Designing a minibinder against a Roseburia Stage 0 sporulation protein A homolog

A tryptophan offering both a broad ring surface and a hydrogen bond marks this site on the Stage 0 sporulation protein A homolog from Roseburia.

Target sequence: MIENRISDRAKILLIDEDTSISYLIRRAMEKENYKIYIAGSGKQGMEMSTGVCPDLILMDNKFSDMEGITLIQWFREWTDCPIIILSERSSYLDKVEALYAGADDYMVKPFHEKELAARIFSALRRRISAGAHTYYEAGNLKVDFTKRQVLLGGTEVHFSPVEYRIIESLALNSGTVVTYQMLLEKIWGPYAEQNSRILRVNMTNIRKKIESSPLEPEYITTIPRVGYRMLESQAEKGGMQMLENQTGRNMKVMEGQNIRNGIRMMA

Starting binder, 70 residues: DEEILKAQERLLERFKRSDLSREALRQFRQDMVKAFWSLGGDVNSPAFLAHKRMMRRGYRLYKAAQRALQ

In silico complex, binder last:
């Protein structure tokens, strides 16, 4: 089976009492190469979620055994997993209540399969980008993305808001060149003038704070006329990986998987 | 329900004494949910509020333990 050659597939938990909708969604998600698990009640959703450890939850906003908001709030006590509501209710009040309870998105039934697939992909991509690493670490330098904090040799180093945005951008893309224009747009917006002087001044200040030798930088390399590259992170991934990576590593089991077949699909 | 609370407290204490690994956390969560339902849990009861708090406590303990290993 071609799927057996792939690293761990993203796991979707669907919680919906309507079996015809569940069948439709199963087929759509399998077409997109996701692994899908189906719970037919709020109780079963609770039971399955702790064992399956899903990368994304699709759920109705009402069940015969509990209110959807109750289930959303329960998930939010112990997981940041993306939650997308699929509901027949279209009122803006229902949408607002679900989002305030902790849902990430709300779709109204009936839905287009391609739109659902796109929203799932977008939610998974955002989670991977945000949670692939909770920190950057290389040599004596650590950048904590959660606390927005820079440590050198275990000691906090003060960074201005602009300096932090710059080092965060480089650290999130460590090992890859980040162009001057990408940094300018990220820091000052899409209409930022080409103000490489201000970027260069900030980079000089950053290097003074983290490099032992400004003439031979250890962490941040200038690629002339292109941009900057930060030394590749040695940090372990901070959460469960939601998407298959190139090495076949994943979840907590990512470190022990057979690369050719990827990580075993285990619930 | 008193039985639910006692079971959940025992499960939390067992998790506290474990290696606080990801697998221990997964097992703790599964056991908490199983105990809640098998003892007749009701999501509209005070026992559910305690259940949610203990799920959060377990997660926070895990996160603290992981930070200490770094």
């Amino acid at each position: 089976m071609i799927e057996n050659r792939i690293s761990d597939r993203a796991k979707i938990l669907l919680i919906d009492e309507d079996t015809s909708i569940s069948y439709l969604i199963r087929r759509a998600m399998e077409k997109e190469n996701y692994k899908i698990y189906i719970a037919g009640s709020g109780k079963q959703g609770m039971e399955m979620s702790t064992g399956v450890c899903p990368d994304l939850i699709l759920m109705d906003n009402k069940f015969s055994d509990m209110e959807g908001i109750t289930l959303i709030q329960w998930f939010r006590e112990w997981t940041d997993c993306p939650i997308i509501i699929l509901s027949e209710r279209s009122s803006y009040l229902d949408k607002v209540e679900a989002l305030y309870a902790g849902a990430d998105d709300y779709m109204v039934k009936p839905f287009h399969e391609k739109e659902l697939a796109a929203r799932i992909f977008s939610a998974l991509r955002r989670r991977i980008s945000a949670g692939a690493h909770t920190y950057y670490e290389a040599g004596n330098l650590k950048v904590d993305f959660t606390k927005r904090q820079v440590l050198l040799g275990g000691t906090e180093v003060h960074f201005s808001p602009v300096e932090y945005r710059i080092i965060e951008s480089l650290a999130l893309n460590s090992g890859t060149v980040v162009t001057y224009q990408m940094l300018l747009e990220k820091i000052w917006g899409p209409y930022a003038e080409q103000n490489s002087r201000i970027l260069r001044v900030n980079m000089t200040n950053i290097r003074k704070k983290i490099e032992s030798s400004p003439l031979e930088p250890e962490y941040i390399t200038t690629i002339p006329r292109v941009g900057y590259r930060m030394l590749e992170s040695q940090a372990e991934k901070g959460g469960m990986q939601m998407l298959e990576n190139q090495t076949g590593r994943n979840m907590k089991v990512m470190e022990g998987q057979n690369i050719r077949n990827g990580i075993r699909m285990m619930a | 329900d008193e039985e639910i609370l006692k079971a959940q407290e025992r499960l939390l204490e067992r998790f506290k004494r474990s290696d606080l690994s990801r697998e221990a956390l997964r097992q703790f969560r599964q056991d908490m949910v199983k105990a809640f339902w098998s003892l007749g849990g009701d999501v509209n009861s005070p026992a559910f509020l305690a259940h949610k708090r203990m799920m959060r406590r377990g997660y926070r303990l895990y996160k603290a333990a992981q930070r200490a290993l770094q």

That tryptophan is the target's Trp74, and the binder faces it with helices 2 and 3. Every structure and effect described here comes from computational prediction, with nothing measured. Each trial edits the best design so far and is compared with it, and edits carry forward only where stated.

1. Problem: Binder Lys6, in helix 1, has no lasting contact with the target. What is the expected binding outcome of K6R? Solution: Probably improved binding, and the edit carries forward. Arg6 also lacks a regular partner. The binder changes position, but no contact explains the gain.

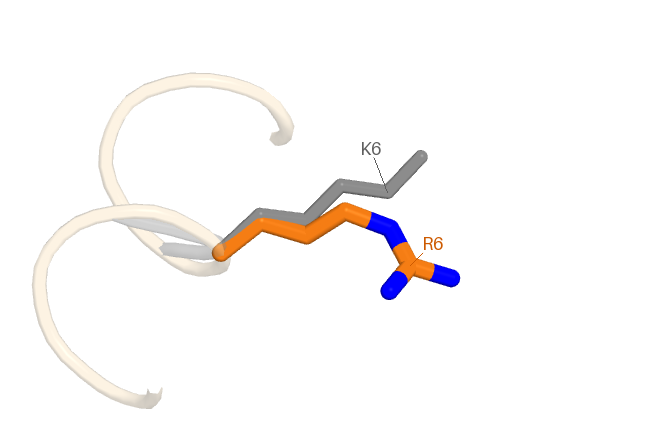
K6R, with the old side chain gray and the new one orange; target residues, blue in other close-ups, are too distant to draw. These views use one predicted model apiece and draw its polar contacts as dashes; the text follows the consensus of the predictions, so the two can differ.

2. Problem: Binder Ala68, in helix 3, makes no consistent target contact. How does A68F alter the interaction? Solution: The predicted interaction is greatly diminished. The binder can no longer be placed reliably, which leaves the cause unclear.

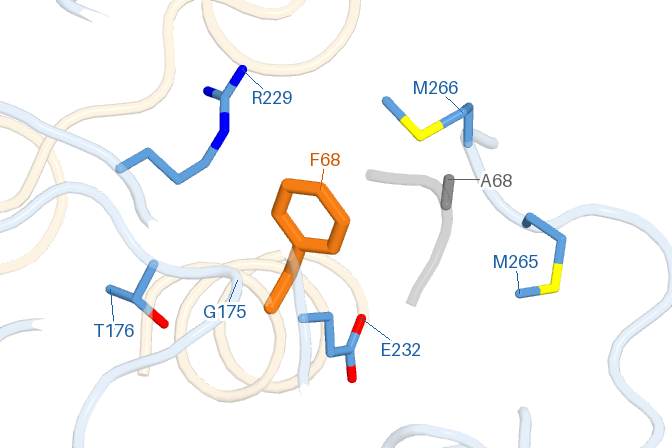
A68F overlaid on the earlier pose, with target residues including Gly175, Thr176, Arg229 and Glu232.

3. Problem: Binder His51, in helix 3, rests against target Trp74 and hydrogen-bonds to it. Does H51L improve or worsen binding? Solution: It worsens predicted binding sharply. Leu51 only grazes target Met46 and Trp74. As the binder shifts, its Phe48 gains contact with Met46 and its Arg56 loses packing against target Glu77. Leucine's inability to form the hydrogen bond is a likely cause.

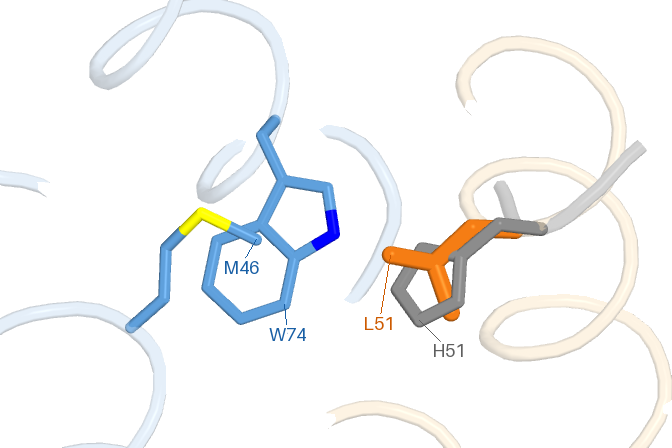
H51L beside target Met46 and Trp74.

4. Problem: Binder Arg67, in helix 3, has no regular target partner. What is the expected outcome of R67F? Solution: Probably diminished binding. The binder moves and Phe67 finds no partner either, so the contacts leave the loss unexplained.

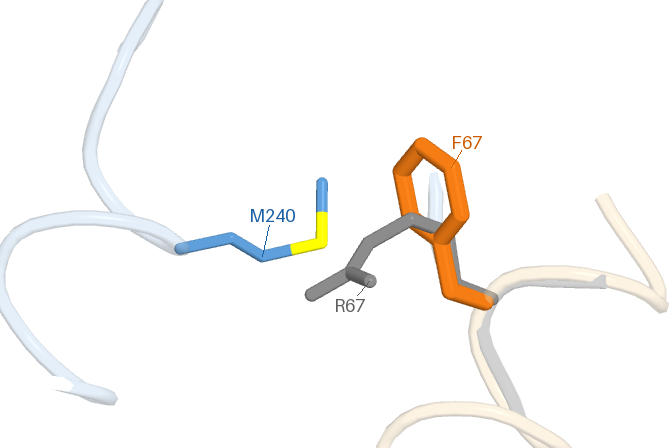
R67F with target Met240.

5. Problem: Binder Lys63, in helix 3, brushes target Met242, Leu243, Glu244 and Gln257. How does K63E alter the interaction? Solution: The modelled interaction is much weaker. The binder shifts, and Glu63 keeps none of those light contacts. Placing a negative charge near Glu244 may turn attraction into repulsion.

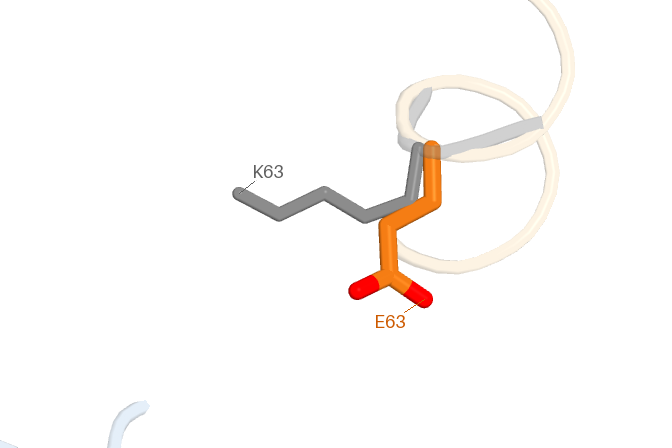
K63E, with no target residue near enough to draw.

6. Problem: In binder helix 3, Met55 lies against target Trp74 and Trp78, while Ala68 has no lasting contact. Does M55Y/A68L improve or worsen binding? Solution: It worsens predicted binding greatly. No dependable bound arrangement emerges. Tyrosine may crowd the tryptophans, but this trial cannot separate the edits.

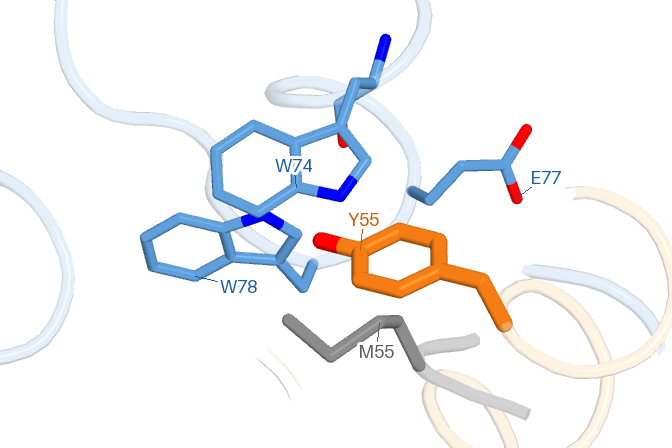
M55Y overlaid on the earlier pose, with target Trp74, Glu77 and Trp78.

7. Problem: Binder Leu11, in helix 1, and Arg57, in helix 3, both lack consistent target contacts. What is the expected outcome of L11I/R57E? Solution: Probably improved binding, and both edits carry forward with K6R. The binder repositions, though neither new residue engages the target. The effect may be indirect, and neither edit can be credited alone.

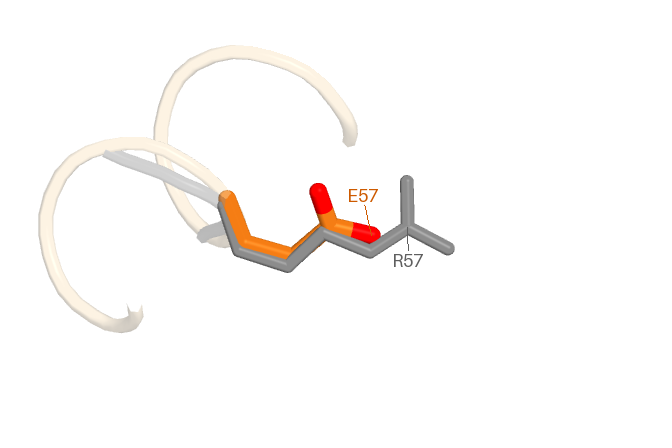
R57E, with no target residue in drawing range.

8. Problem: In binder helix 2, Arg22 has no regular target partner, while Trp37 covers target Lys43, Met46 and Met66. How does R22Q/W37D alter the interaction? Solution: The computed interaction is greatly diminished. The binder's placement becomes uncertain. A small, charged aspartate is probably a poor substitute for a large ring against methionines, although R22Q may contribute.

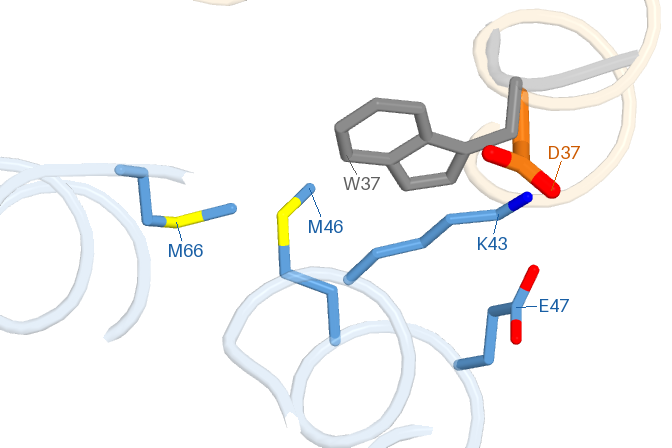
W37D overlaid on the earlier pose, with target Lys43, Met46, Glu47 and Met66.

9. Problem: Binder Arg67 sits near the end of helix 3 without a lasting target contact. Does R67P improve or worsen binding? Solution: Neither; the prediction looks neutral, and Arg67 stays. The binder shifts, and Pro67 has no partner either. Proline disrupts helices, but perhaps costs little so near the chain's end.

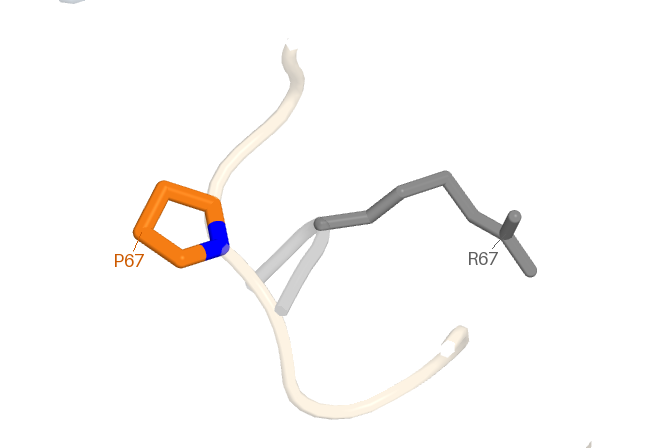
R67P, with no target residue close enough to show.

10. Problem: Binder Gln30, in helix 2, sits against target Thr50 and Gly51. What is the expected outcome of Q30L? Solution: Probably much weaker binding. Leu30 only skims target Glu47 and Thr50. A branched, nonpolar side chain may fit the exposed backbone around a glycine less well than glutamine does.

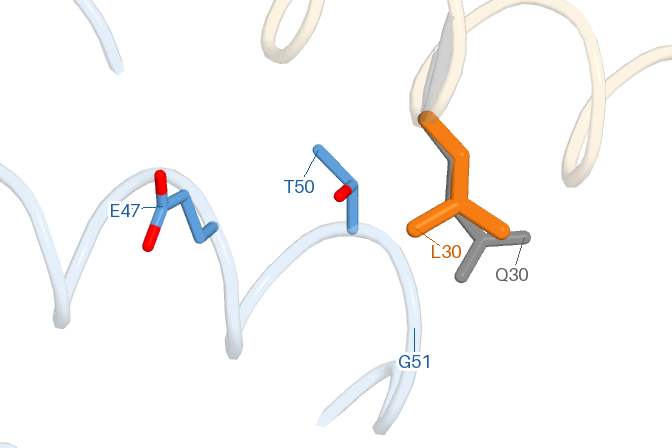
Q30L beside target Glu47, Thr50 and Gly51.

11. Problem: In binder helix 3, Lys52 lies along target Trp74 and Glu77, and Tyr59 touches target Trp78. How does K52Y/Y59V alter the interaction? Solution: The predicted interaction falls steeply. No reliable complex is obtained. Losing the positive charge near Glu77, the ring against Trp78, or both could be responsible.

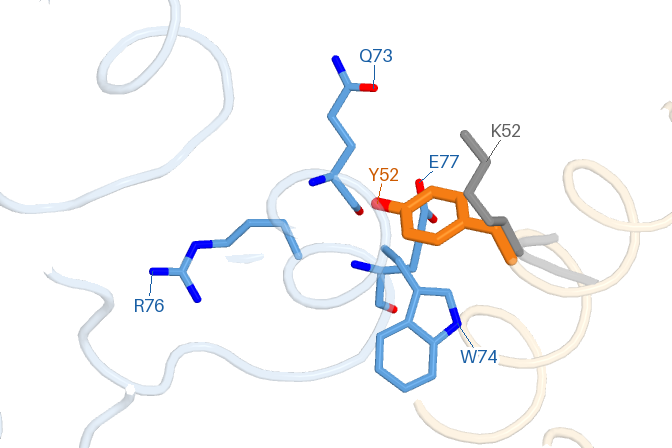
K52Y overlaid on the earlier pose, with target Gln73, Trp74, Arg76 and Glu77.

12. Problem: Binder Met55, in helix 3, nestles against target Trp74 and Trp78. Does M55S improve or worsen binding? Solution: It worsens modelled binding severely. The binder has no well-defined placement. Serine is probably too short and polar to cover the tryptophan rings.

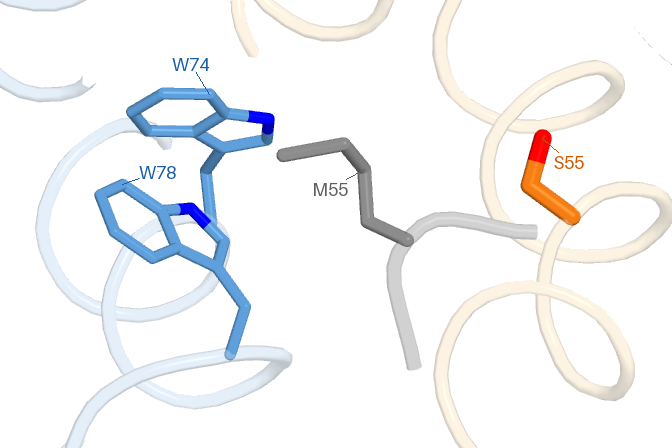
M55S overlaid on the earlier pose, with target Trp74 and Trp78.

13. Problem: Binder Gln66, in helix 3, makes no persistent target contact. What is the expected outcome of Q66E? Solution: Probably diminished binding. Glu66 also lacks a partner, while the binder moves and its His51 loses packing against target Trp74. Any link to the edit appears indirect.

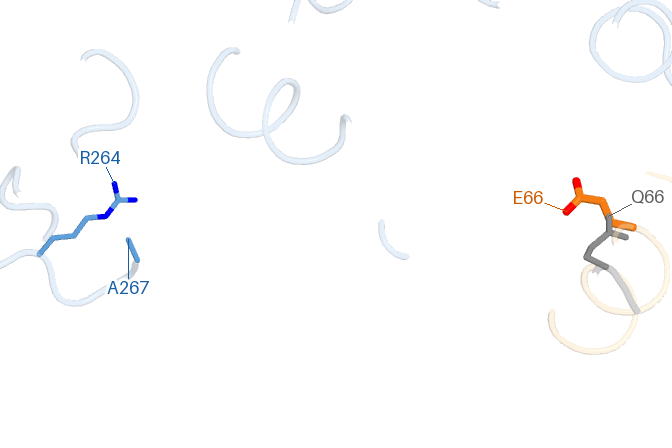
Q66E with target Arg264 and Ala267.

14. Problem: In binder helix 3, Arg56 lies against target Glu77 and forms a salt bridge with it, while Tyr62 has no regular partner. How does R56N/Y62V alter the interaction? Solution: The computed interaction is far weaker. The bound arrangement is uncertain. Neutral asparagine cannot keep the salt bridge, a plausible cause, though Y62V might also unsettle the helix.

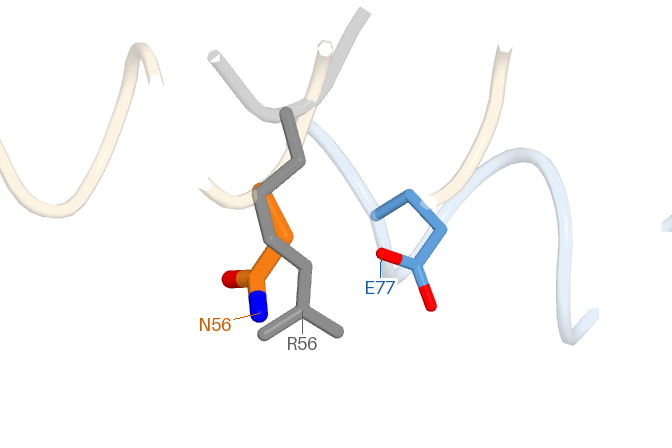
R56N beside target Glu77.

15. Problem: In binder helix 3, His51 touches and hydrogen-bonds to target Trp74, and Met55 meets target Trp74 and Trp78. Does H51V/M55F improve or worsen binding? Solution: It worsens predicted binding greatly. The binder cannot be positioned with confidence. Valine, like leucine earlier, cannot supply the hydrogen bond, and phenylalanine may fit poorly, but their shares of the loss are unknown.

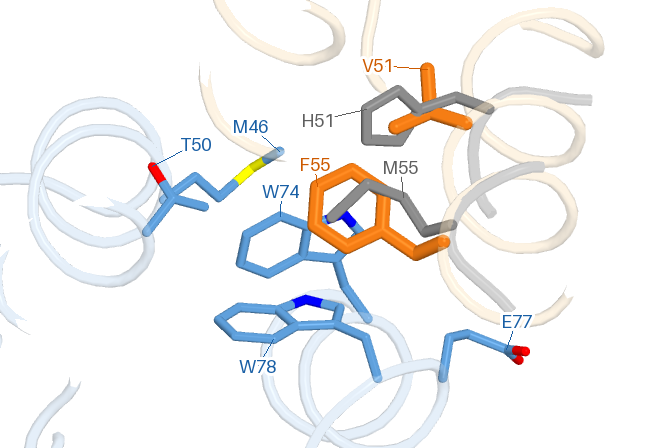
H51V/M55F overlaid on the earlier pose, with target Met46, Thr50, Trp74, Glu77 and Trp78.

16. Problem: Binder Met55, in helix 3, contacts target Trp74 and Trp78. What is the expected outcome of M55Y alone? Solution: Probably greatly diminished binding. No trustworthy placement results, even without A68L. Since serine also fares badly, the position seems to need methionine's mix of moderate size, flexibility and nonpolar surface.

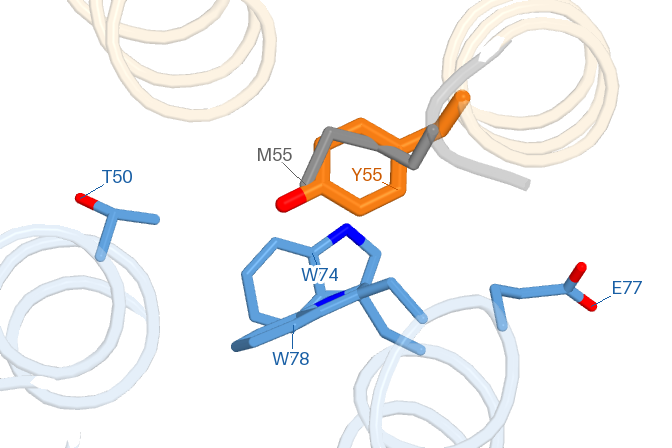
M55Y with target Thr50, Trp74, Glu77 and Trp78.

17. Problem: Binder Arg29, in helix 2, leans on target Thr50 and Trp78 and hydrogen-bonds to the Trp78 backbone. How does R29N alter the interaction? Solution: The predicted interaction is enhanced, and the edit is kept. Asn29 touches the same residues without that hydrogen bond. Binder Tyr59 now reaches target Thr79 and hydrogen-bonds to target Asp80, while binder Val43 and His51 lose packing against target Thr70 and Trp74, respectively. The shorter side chain may let Tyr59 settle closer to the target's loop.

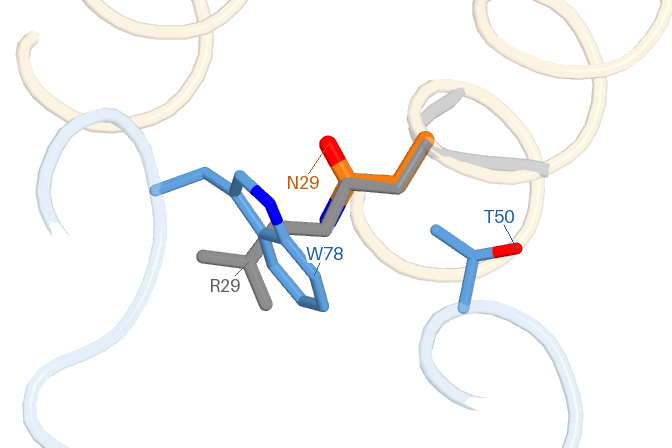
R29N beside target Thr50 and Trp78.

The best design overall carries K6R/L11I/R29N/R57E. It is predicted to bind far better than the starting binder, with a confidently modelled interface.

Final binder: DEEILRAQERILERFKRSDLSREALRQFNQDMVKAFWSLGGDVNSPAFLAHKRMMREGYRLYKAAQRALQ

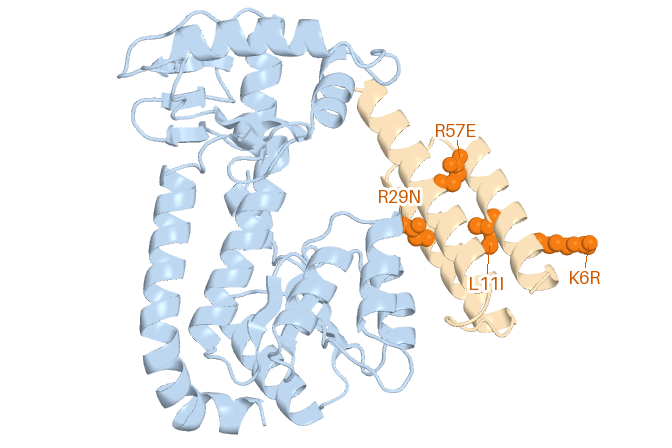
The final complex, with the target pale blue, the binder pale orange and the side chains that differ from the start as orange spheres.

The predictions favor a binder whose helix 3 closely covers target Trp74 and Trp78. On the binder, that means an aromatic Phe48, a hydrogen-bonding His51 and a flexible, nonpolar Met55. Positive Lys52 and Arg56 complement target Glu77, and Tyr59 offers a ring to Trp78 and a hydrogen bond to target Asp80. On binder helix 2, the favored residues are a compact Asn29, a polar Gln30 against target Thr50 and Gly51, and nonpolar Val33 and Trp37 around target Met46. Single edits support the choices at positions 29, 30, 51 and 55; the others rest on paired edits or contacts alone.

The predictions disfavor serine or tyrosine at binder position 55, leucine at 30 or 51, glutamate at 63 or 66, and phenylalanine at 67 or 68. Paired edits also argue for keeping the binder's large ring at 37 and its positive charges facing target Glu77.